The target is a DUF538 family protein from Tracheophyta.

Target sequence: MEKALTKVGSFWISKKAKEEFSNISHDLSNLSDSVEEKAKWVFNKLKGKPQKSLADILREYNLPSGLFPHNVKCYEFEESRGKLIIYLPSTCEVCFKDSSILRYATRVKATLSRGKLTGIEGMKTKVLVWVKVTSVTVESYKSDKIWFTAGVKKSRPKDAYEVPREAIKVEEF

Starting minibinder sequence: MSEEEEELEKKALARIEKIFERIKEDGKEAKETGSLDRFLMRVVIYMLQFETLAKKLSPENRKKARKRLKEVLKEVFKELLQ

Every structure and every effect on binding described here comes from computation, with interfaces scored rather than tested in an experiment.

## Design 1: position 49

The substitution p.Gln49Met, in the binder's second helix, is predicted to be strongly deleterious. In the starting design, Gln49 hydrogen-bonds to the backbone of target Leu88 and lies against target Pro89 and Thr106. Methionine has similar reach but no amide, and the variant cannot be placed reliably on the target, suggesting that the hydrogen bond helps anchor the helix.

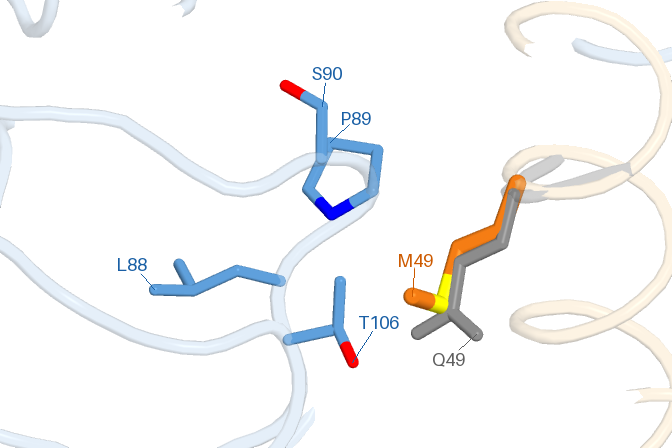
The p.Gln49Met variant laid onto the earlier pose near target Leu88, Pro89, Ser90 and Thr106, with the old side chain gray, the new one orange and target residues blue. In every panel, a dashed line is a polar contact in that particular model; some don't hold up in repeat predictions, and the text doesn't count them.

## Design 2: positions 45 and 70

With p.Ile45Val + p.Lys70Gln, predicted affinity rises, and this design becomes the current lead. Val45, in helix 2, keeps isoleucine's contacts with target Cys74 and Tyr87 and adds Leu88. In helix 3, Lys70 only grazes the target, whereas Gln70 hydrogen-bonds to the backbone of target Ser25 and rests on Leu28. The pose also shifts, giving binder Met47, Leu48 and Glu51 new contacts. The helices may seat better, but neither substitution can be credited alone.

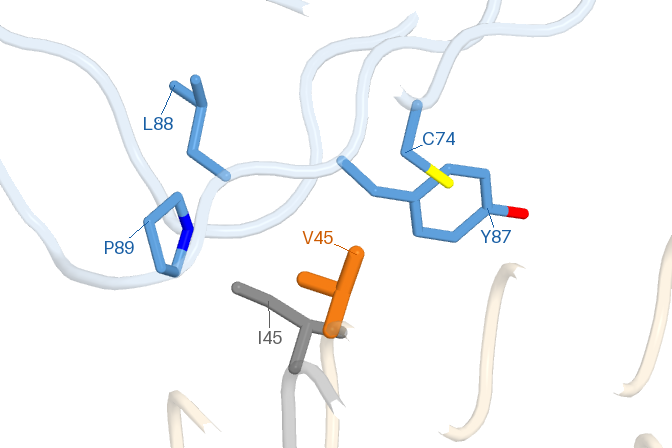
Close-up of p.Ile45Val with target Cys74, Tyr87, Leu88 and Pro89.

## Design 3: position 38

The p.Arg38Glu design scores far below the current lead. Arg38, early in helix 2, lies against target Glu76, and with glutamate there no dependable pose emerges. Repulsion between the two carboxylates is the likely cause.

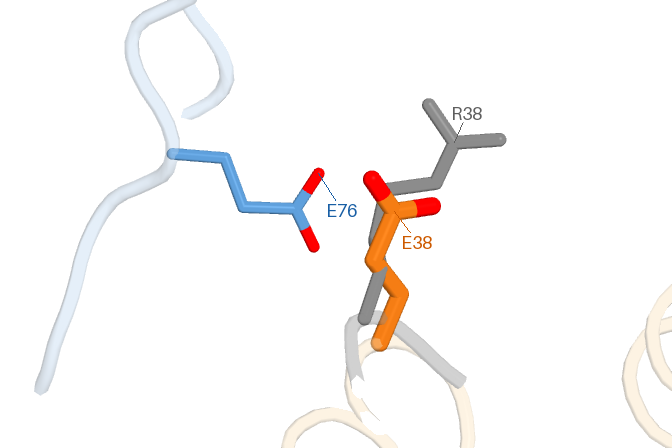
Close-up of p.Arg38Glu with target Glu76.

## Design 4: positions 77 and 81

Together, p.Phe77Ser + p.Leu81Glu are predicted to be neutral, so the current lead stays. In helix 3, Phe77 covers target Phe21 and Ser25, while serine retains only Phe21. Leu81 merely brushes target Lys18, and glutamate finds no lasting partner. Other contacts rearrange, with binder Phe39 and Leu73 now reaching target Phe21, which may offset the missing ring.

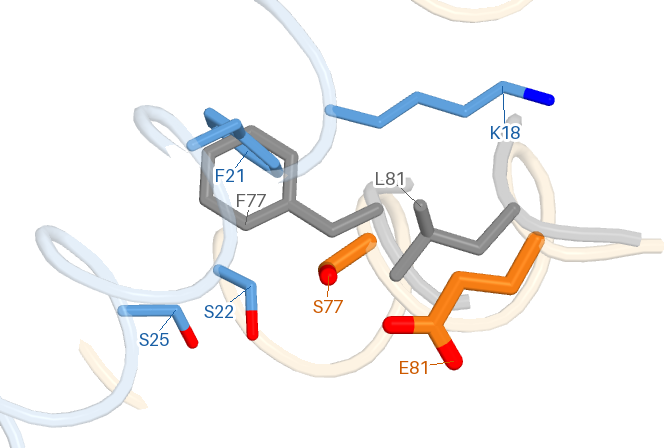
Close-up of p.Phe77Ser + p.Leu81Glu with target Lys18, Phe21, Ser22 and Ser25.

## Design 5: position 41

By the score, p.Met41Arg is superior, and it is carried forward. Met41, in helix 2, touches target Phe43 and Leu46; arginine keeps only Leu46. Its long aliphatic stem can still lie along a nonpolar surface while the charged tip stays solvated, but the contacts do not explain the gain.

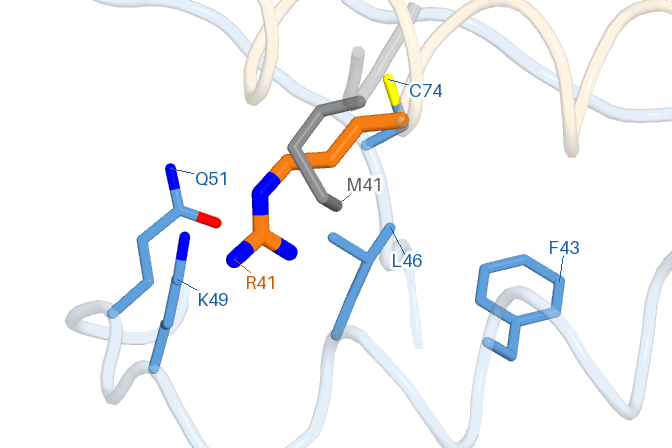
Close-up of p.Met41Arg with target Phe43, Leu46, Lys49, Gln51 and Cys74.

## Design 6: position 37

The substitution p.Asp37Tyr is predicted to destabilize the complex and is dropped. Asp37, in helix 2, has only marginal contact with target Leu46. Tyrosine hydrogen-bonds to target Glu20 and packs against Leu46 and Lys49, while binder Arg41 loses Leu46. The ring may crowd its neighbor; in any case, added contacts do not guarantee a better score.

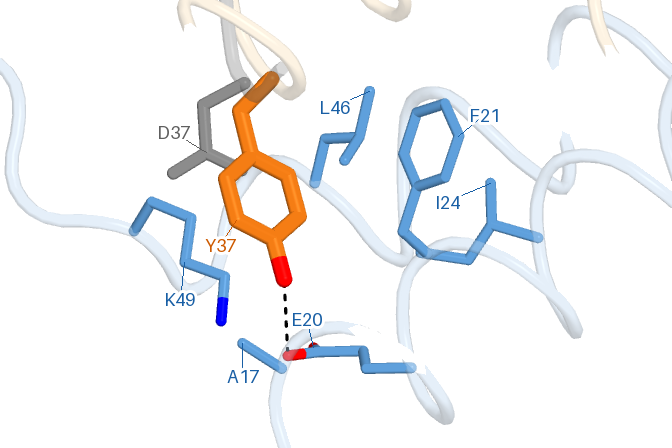
Close-up of p.Asp37Tyr with target Ala17, Glu20, Phe21, Ile24, Leu46 and Lys49.

## Design 7: positions 45 and 49

Predicted affinity falls steeply with p.Val45Glu + p.Gln49Ile, and the binder's placement becomes uncertain. Glutamate would bring a charge into the largely nonpolar patch of target Cys74, Tyr87 and Leu88, while isoleucine cannot make glutamine's hydrogen bond to the Leu88 backbone. Either could account for the loss.

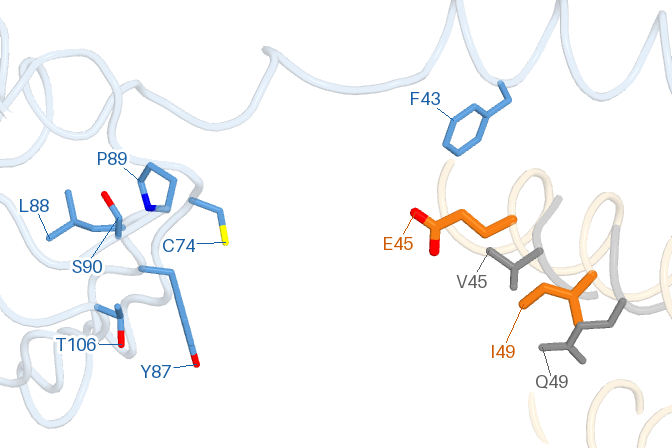
Close-up of p.Val45Glu + p.Gln49Ile with target Phe43, Cys74, Tyr87, Leu88, Pro89, Ser90 and Thr106.

## Design 8: positions 45 and 49

The pair p.Val45Gly + p.Gln49Val is far inferior to the current lead by the score. Glycine removes the side chain that meets target Cys74, Tyr87 and Leu88, and tends to weaken helices. Valine lacks the amide that bonds to the target backbone. No reliable pose results, and the two effects cannot be separated.

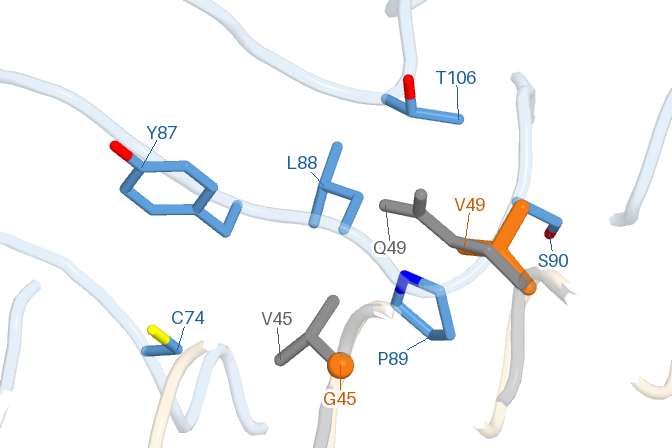
The p.Val45Gly + p.Gln49Val variant laid onto the earlier pose near target Cys74, Tyr87, Leu88, Pro89, Ser90 and Thr106.

## Design 9: position 49

On its own, p.Gln49Ala is predicted to destabilize the complex severely, again leaving the pose unresolved. Alanine suits a helix and is unlikely to clash, so the loss probably reflects what glutamine supplies at target Leu88, Pro89 and Thr106. Since the much longer methionine fares similarly, the polar amide appears to be the key.

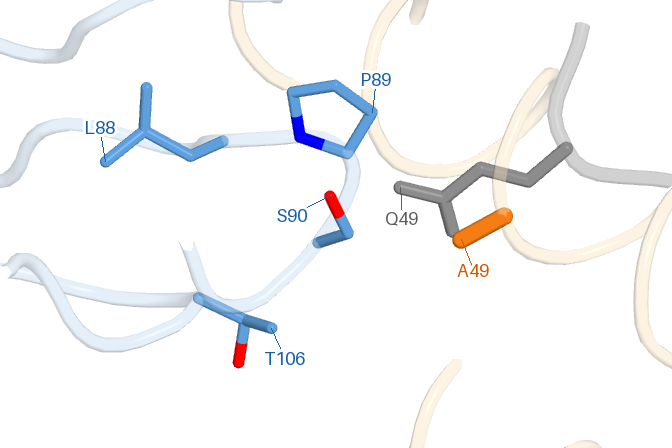
Close-up of p.Gln49Ala with target Leu88, Pro89, Ser90 and Thr106.

## Design 10: position 50

The p.Phe50Tyr design scores below the current lead. Phe50, in helix 2, just skims target Val35, and tyrosine makes no consistent target contact. The hydroxyl may disturb the binder's own packing, but the interface offers little explanation.

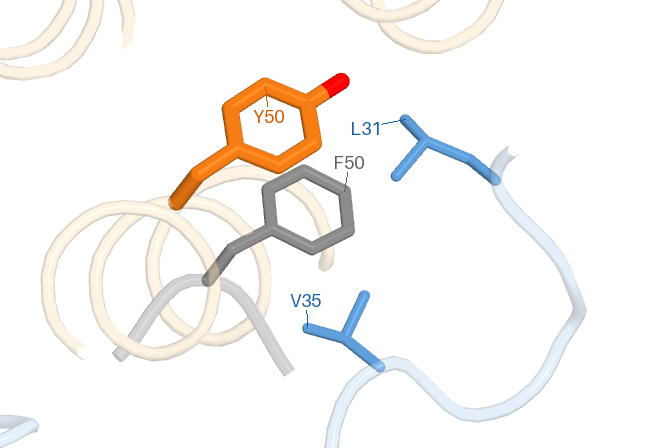
Close-up of p.Phe50Tyr with target Leu31 and Val35.

## Design 11: position 70

The substitution p.Gln70Leu is predicted to be deleterious. In the current lead, Gln70 rests on target Leu31, whereas leucine meets Leu28 instead. That pairing looks chemically reasonable, so the contacts leave the decline unexplained. Glutamine is retained.

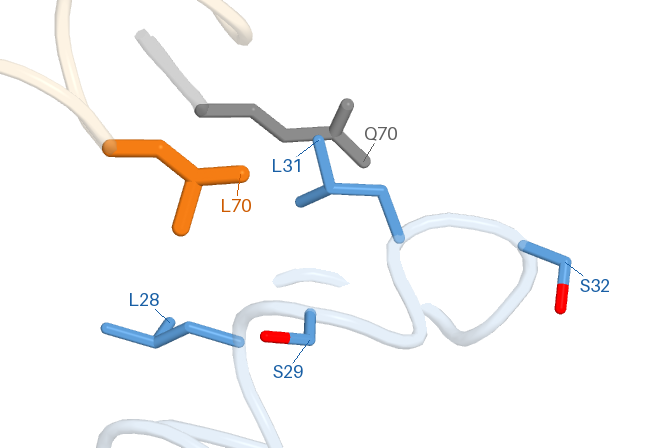
Close-up of p.Gln70Leu with target Leu28, Ser29, Leu31 and Ser32.

## Design 12: position 40

With p.Leu40Lys, predicted affinity falls sharply. Leu40, in helix 2, sits among target Phe21, Ile24 and Leu46. Lysine forms a salt bridge with target Glu20 and keeps Leu46, but gives up Phe21 and Ile24. Binder Lys11 and Arg15 also lose their links to target Glu172 and Glu171. An ion pair seems poor compensation for this hydrophobic packing.

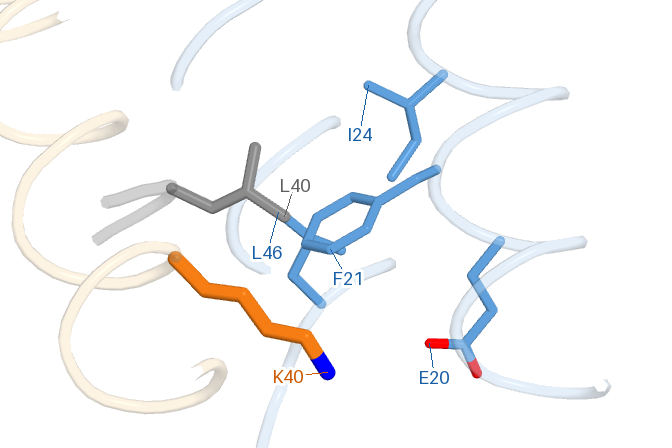
Close-up of p.Leu40Lys with target Glu20, Phe21, Ile24 and Leu46.

## Design 13: position 38

The substitution p.Arg38Gln is predicted to be beneficial and joins the current lead. Where arginine simply lies against target Glu76, glutamine also hydrogen-bonds to it and to the backbone of target Tyr75. The neutral amide probably fits this strand without the repulsion that glutamate would meet. Binder Tyr46 gains a hydrogen bond to target Arg107. Binder Lys11 and Arg15 lose their links here too, so those appear dispensable.

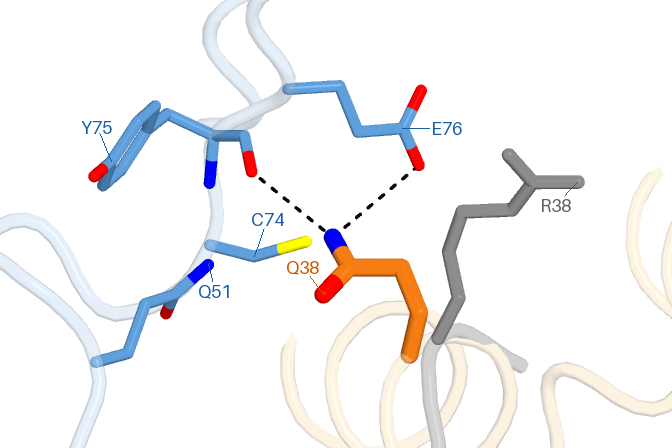
Close-up of p.Arg38Gln with target Gln51, Cys74, Tyr75 and Glu76.

## Design 14: positions 36 and 44

The combination p.Leu36Tyr + p.Val44Ala, both in helix 2, is predicted to stabilize the complex and becomes the current lead. Leu36 touches target Val8 and Phe21, while tyrosine spreads along the target helix over Ala17, Lys18 and Phe21. Ala44 keeps valine's contacts with target Ala39, Val42 and Phe43 despite its smaller size. Broader aromatic packing or a closer fit could be responsible, but neither substitution is tested separately.

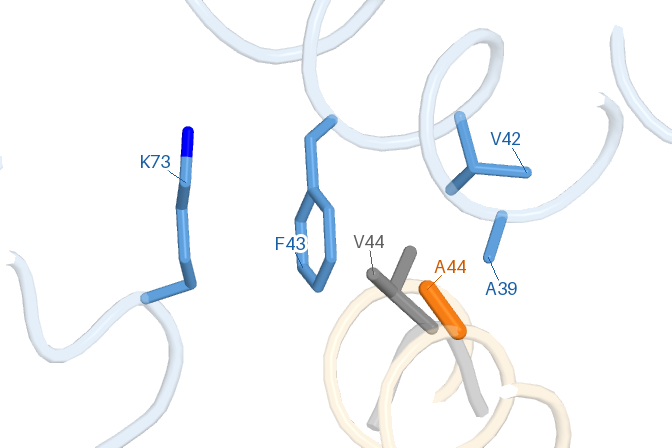
Close-up of p.Val44Ala with target Ala39, Val42, Phe43 and Lys73.

## Design 15: positions 40 and 77

By the score, p.Leu40Tyr + p.Phe77Met is inferior and is not kept. Tyr40 meets target Phe21 and Ile24 just as leucine does, while Met77 keeps target Ser25 and Leu28 but loses Phe21. The hydrogen bond from binder Tyr46 to target Arg107 also disappears. Because serine at 77 is tolerated in design 4, tyrosine's bulk at 40 is a plausible cause, though the pairing leaves this open.

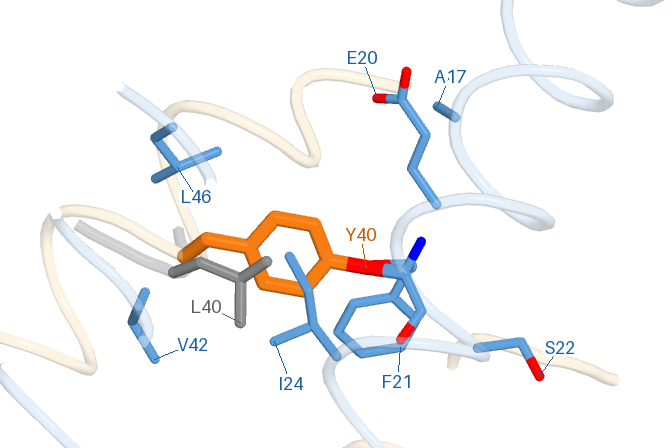
Close-up of p.Leu40Tyr with target Ala17, Glu20, Phe21, Ser22, Ile24, Val42 and Leu46.

## What the target asks of a binder

Design 14 is the best overall, scoring far above the start with a confidently predicted interface. It carries p.Leu36Tyr + p.Arg38Gln + p.Met41Arg + p.Val44Ala + p.Ile45Val + p.Lys70Gln.

Final sequence: MSEEEEELEKKALARIEKIFERIKEDGKEAKETGSYDQFLRRVAVYMLQFETLAKKLSPENRKKARKRLQEVLKEVFKELLQ

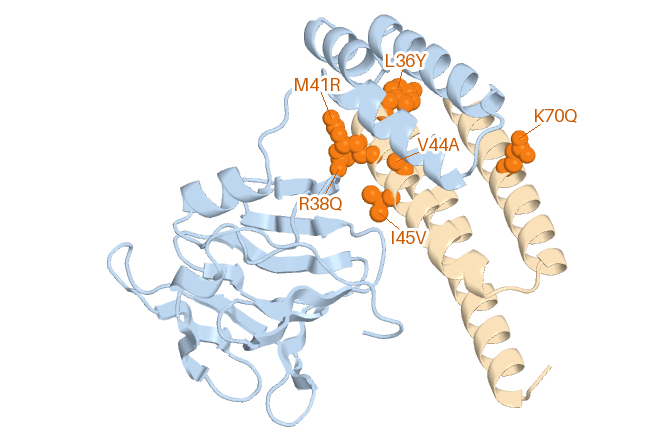
The whole final complex, with the target pale blue, the binder pale orange and side chains that differ from the start as orange spheres.

The predictions favor a binder whose second helix carries most of the interface, with polar groups along the target's strands and adjoining loop. Gln49 bonds to the target Leu88 backbone, and every design replacing it scores far lower. Gln38 engages target Tyr75 and Glu76, and arginine is preferred to methionine at 41. Binder Arg42, never varied, forms a salt bridge with target Glu76 and a hydrogen bond to Tyr87.

Nonpolar surfaces are best matched by Leu40 against target Phe21 and Ile24. On the evidence of paired substitutions, the predictions also favor compact Ala44 and Val45, an aromatic Tyr36 and glutamine at 70. Helix 3 adds cover over target Phe21, although binder positions 77 and 81 seem more forgiving.

The predictions argue against losing the amide at 49, placing an acid at 38 or putting lysine at 40, and less strongly against tyrosine at 37 or 50 and leucine at 70.